The target was a bacterial 8-oxo-dGTP diphosphatase: MKQLHSVAWLHKKNAEVLCVKSKGKDKFFIPGGKPEPGETLEQALTRELQEELSIELQQDTICHRFSITDKAFGLEDTELTMHCFSAGFSGDINTAAEIESLDWIGIADMAKCAPAAQQAIVKLLGSDH

The starting design was a 63-residue minibinder: MSERERELIAFIEAVEKRTREFIGELRDYIEKGLSDEELEKIIGDFKFSMKYFAAYFTEKFLS

The site ran mainly from target I107 to H129, across helical residues such as M110, Q119 and V122 and their flanking loops. The binder's first helix met the stretch from I107 to A111, and its second supplied most of the other contacts. All structures and binding outcomes here came from computation, not measurement.

The first round tried Y56I, replacing a second-helix tyrosine that lay against target I107, V122, L125 and G126. Compared with the parent, the best design so far, the prediction was worse. The variant could not be placed reliably on the target; a short, branched isoleucine probably could not span that patch.

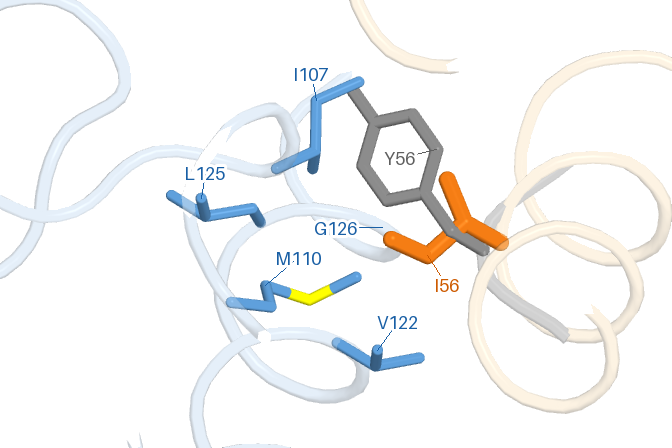
Y56I overlaid on the parent's pose, with the old side chain gray, the new one orange, and target I107, M110, V122, L125 and G126 blue. The close-ups each come from a single predicted structure, whose polar contacts are dashed; the discussion ignores those that don't recur across predictions.

F61H changed a residue near the end of the second helix that only grazed target H129. Following this substitution, the complex showed impaired predicted binding. Its arrangement became uncertain, which so marginal a contact did not explain.

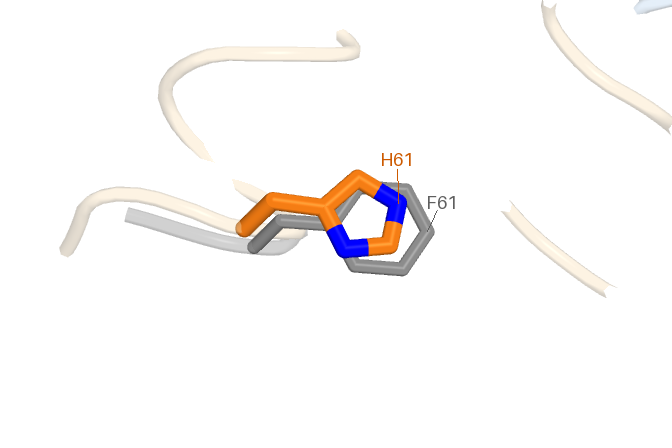
Close-up of F61H on the binder.

F48W and K60L came together on the second helix. F48 had rested on target P115 and Q118, while K60 had hydrogen-bonded with target G126, D128 and H129. Against the parent, the pair was predicted to make a poorer binder, and no dependable binding mode emerged. Crowding by tryptophan or the loss of lysine's polar end could have been responsible.

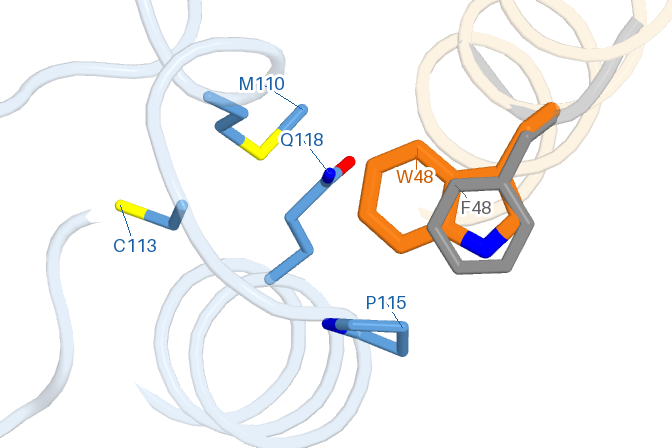
F48W overlaid on the parent's pose, with target M110, C113, P115 and Q118.

A14L enlarged a first-helix alanine that sat against target I107 and A108. The modelling suggested a less potent binder than the parent, without a settled position on the target. I suspect the helix approached too closely there to accommodate leucine.

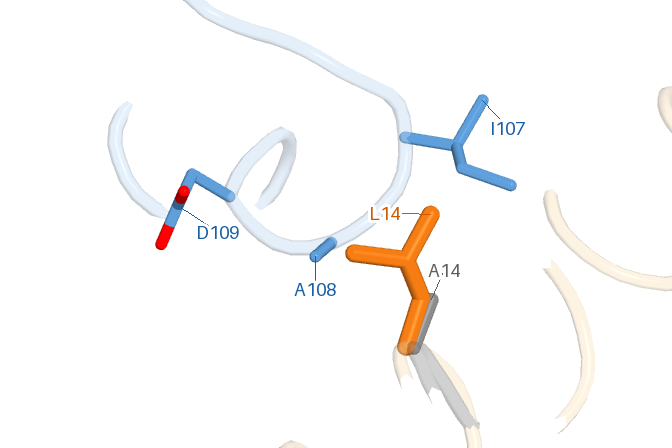
A14L overlaid on the parent's pose, with target I107, A108 and D109.

D45E lengthened a second-helix aspartate that had no consistent target contact. The prediction was better, and this variant became the parent. E45 just reached target K27, while binder Y52 lost its hydrogen bond to target Q119. The extra methylene plausibly brought the carboxylate nearer the lysine's positive charge.

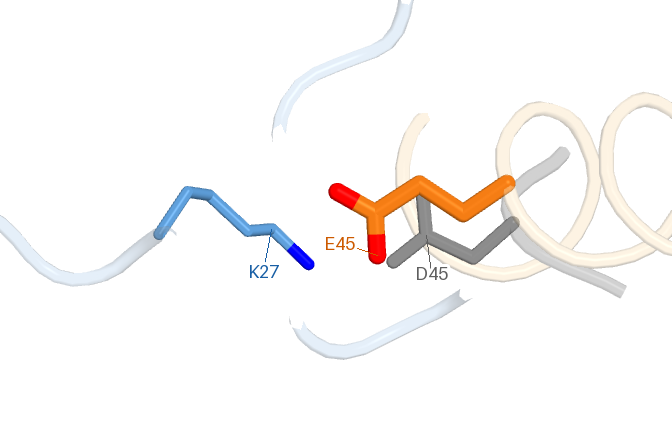
D45E beside target K27.

E59N replaced a second-helix glutamate that leaned on target G126 and hydrogen-bonded through its backbone to H129. With this change, modelled binding was impaired. N59 kept the G126 contact but not the hydrogen bond, and binder Y56 lost touch with target V122, perhaps reflecting a shift of the helix end.

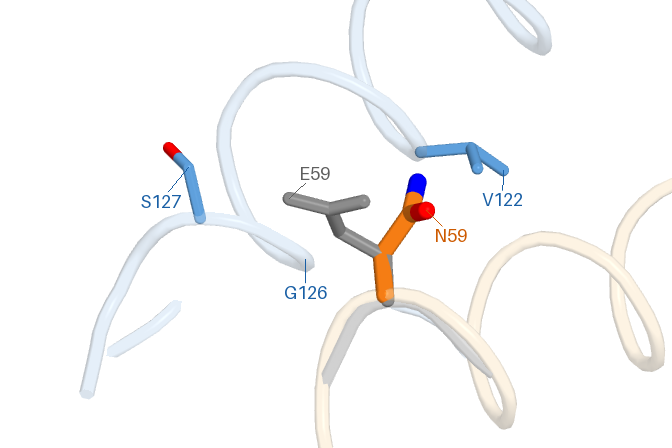
E59N with target V122, G126 and S127.

Y56W put a larger ring where tyrosine met target I107, V122, L125 and G126. It was predicted to leave a far poorer binder than the parent. No trustworthy pose was found, suggesting that aromatic character alone was insufficient and that the indole fitted the patch badly.

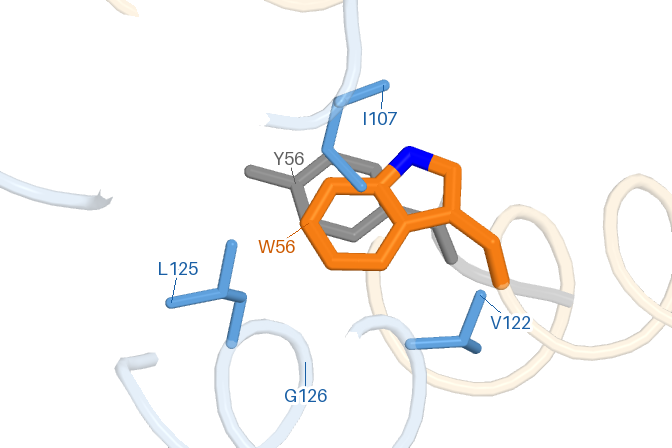
Y56W with target I107, V122, L125 and G126.

E59S returned to the glutamate beside target G126 and H129. In the model, the variant appeared about as potent as the parent, which was retained. Serine kept both contacts and added a hydrogen bond to the backbone of target G126, as did the backbone of binder K60. Neither length nor negative charge seemed essential at 59.

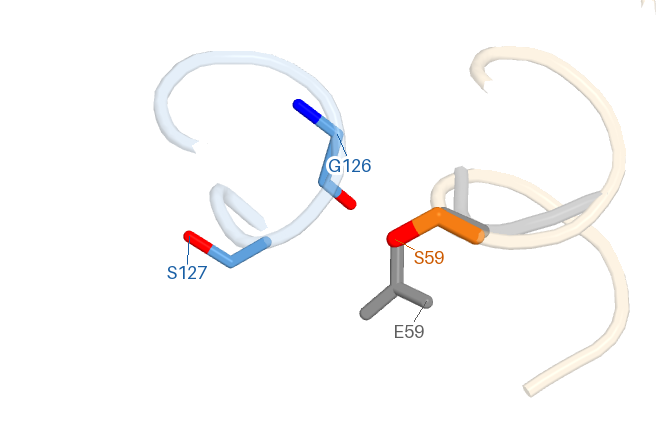
E59S with target G126 and S127.

The next round combined F48T and A55E on the second helix, where F48 contacted target P115 and Q118 and A55 brushed V122. The computed result was far better than the parent, and both substitutions were carried forward with E45. T48 still met target P115, E55 only skimmed V122, and binder Y52 gained packing against target Q118. Removing the ring may have let the helix settle, or glutamate may have suited the interface edge; neither change was tested alone.

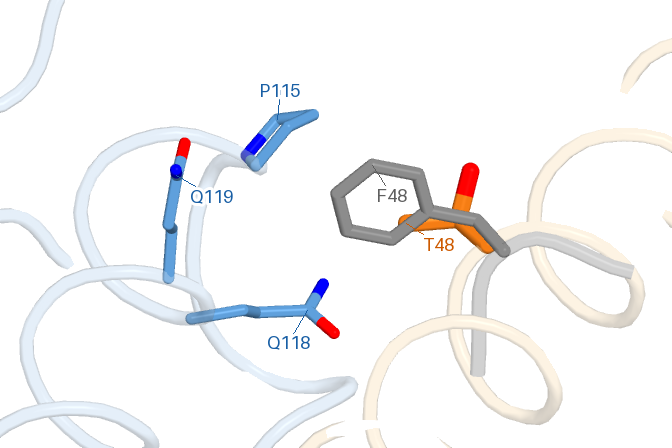
F48T with target P115, Q118 and Q119.

Y56M exchanged the ring lying on target I107, V122, L125 and G126 for a flexible chain. Following the substitution, predicted binding was severely impaired, and the binder's placement became unreliable. Taken with isoleucine and tryptophan, this suggested that the patch preferred tyrosine's particular size and flat shape.

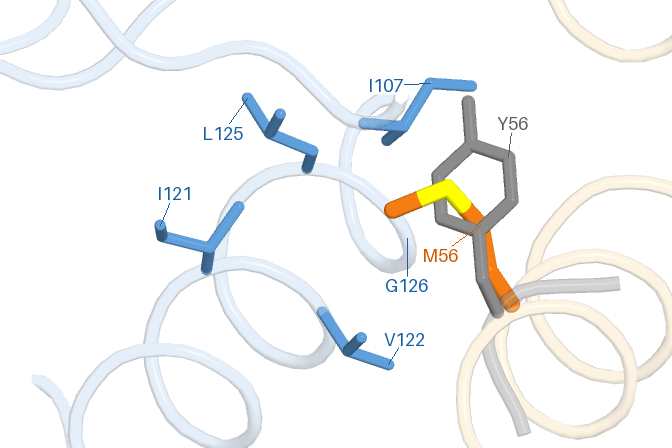
Y56M with target I107, I121, V122, L125 and G126.

Y52L altered the tyrosine one turn earlier, which covered target Q118, Q119 and V122. Against the parent it was predicted to give a better binder, and it was kept. Leucine held the same partners, although binder Y56 lost its contact with target V122. A compact aliphatic group probably fitted more easily against the valine and the glutamines' methylenes.

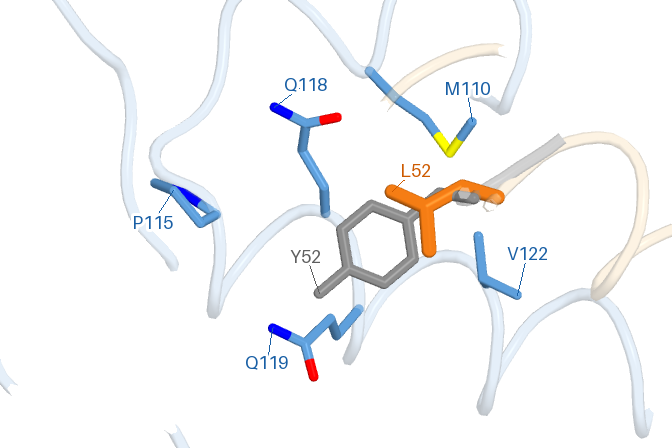
Y52L with target M110, P115, Q118, Q119 and V122.

R18K swapped one basic residue for another where the first helix lay on target A111. The calculation suggested a much less potent binder than the parent. Lysine scarcely reached A111, so arginine's length and flat guanidinium group likely offered packing that charge alone could not replace.

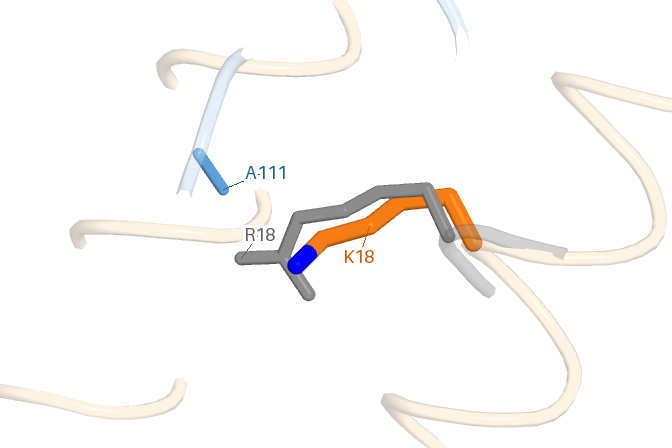
R18K beside target A111.

T48I replaced a threonine that by now only grazed target Q118. The prediction was roughly equivalent, and the parent stayed. Isoleucine made glancing contact with target P115 and Q118, and binder Y56 regained target V122. The threonine hydroxyl apparently mattered little.

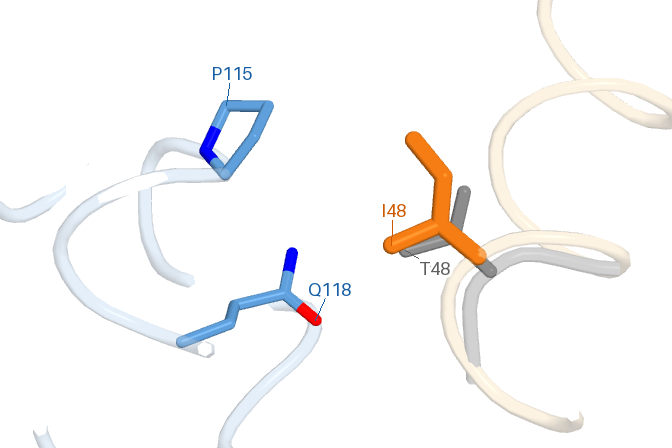
T48I with target P115 and Q118.

L52I and E59D were tried together, at the leucine against target Q118, Q119 and V122 and the glutamate against G126. Afterwards the modelled complex showed greatly impaired binding. Yet those contacts survived: I52 added target M110, D59 made a backbone hydrogen bond to target H129, and binder Y56 recovered target V122. The contacts did not explain the drop. Both new residues favor helices less than those they replaced, a possible cost that could not be assigned to either.

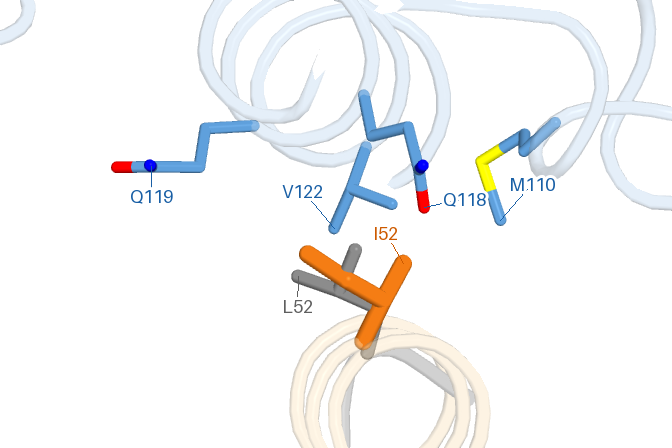
L52I with target M110, Q118, Q119 and V122.

R6E reversed a charge early in the first helix, at a position with no persistent target contact. It was predicted to leave binding essentially unchanged and was not adopted. Glutamate found no partner either, consistent with a position outside the interface.

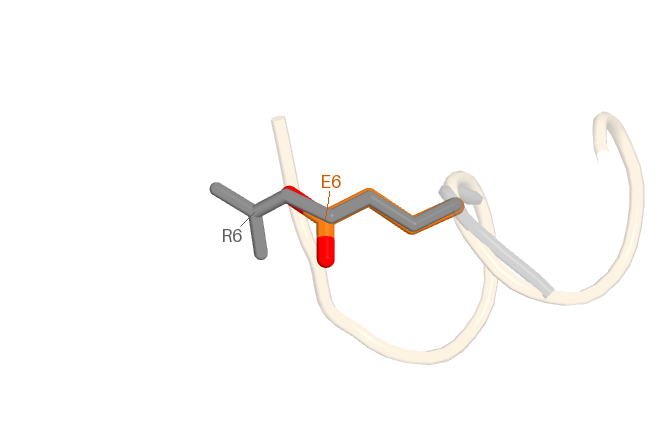
Close-up of R6E on the binder.

F11P and F53M removed a phenylalanine from each helix; F11 had lightly touched target I107, and F53 had pressed on M110. The pair looked far less potent than the parent in the prediction. P11 made no lasting contact, and M53 lay against target I107 instead of M110. Proline could have disrupted the first helix, or the lost aromatic packing could have mattered, but the effects were not separated.

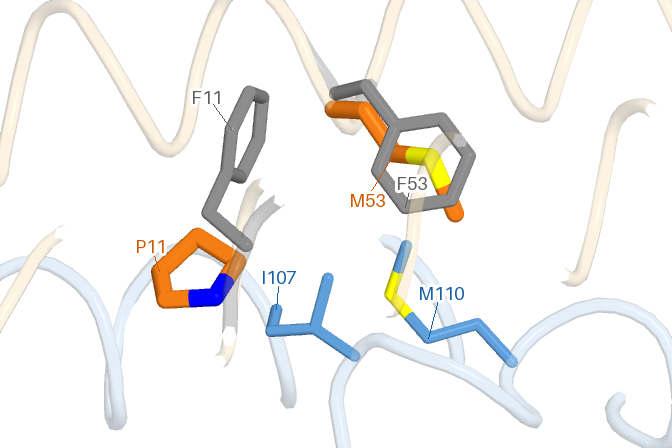
F53M and F11P with target I107 and M110.

The best design carried D45E, F48T, Y52L and A55E: MSERERELIAFIEAVEKRTREFIGELRDYIEKGLSDEELEKIIGEFKTSMKLFAEYFTEKFLS

It was predicted to bind far better than the start, with a confidently modelled interface in which binder E45 formed a salt bridge with target K27.

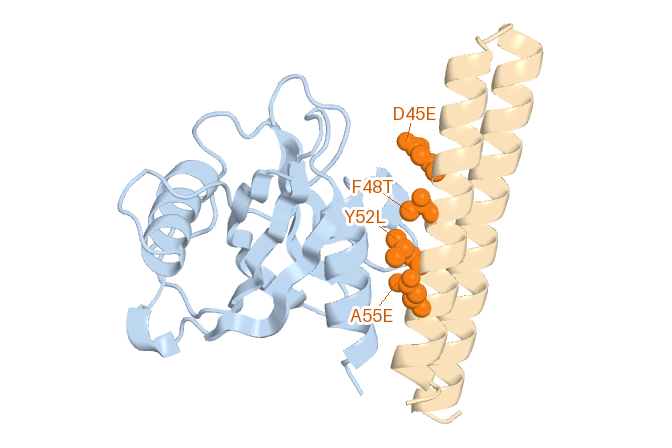
The final complex, with the target pale blue, the binder pale orange and the side chains that differ from the start as orange spheres.

For this target, the predictions favored a second helix presenting tyrosine at 56 to target I107, L125 and G126, leucine at 52 to Q118, Q119 and V122, and phenylalanine at 53 to M110, though F53 was changed only in a pair. On the first helix they favored a small residue at 14 against target I107 and A108, and arginine at 18 over A111. Salt bridges flanked this packing, from glutamate at 45 to target K27 and from the unvaried binder K17 to target D109, while binder K60 held the target's tail.

The modelling also preferred threonine at 48 together with glutamate at 55, and tolerated isoleucine at 48 and serine at 59. It argued against isoleucine, methionine or tryptophan at 56, leucine at 14, lysine at 18, asparagine at 59 and histidine at 61. More tentatively, since these came in pairs, it disfavored added bulk at 48, leucine at 60 and poorer helix formers at 11 and 52.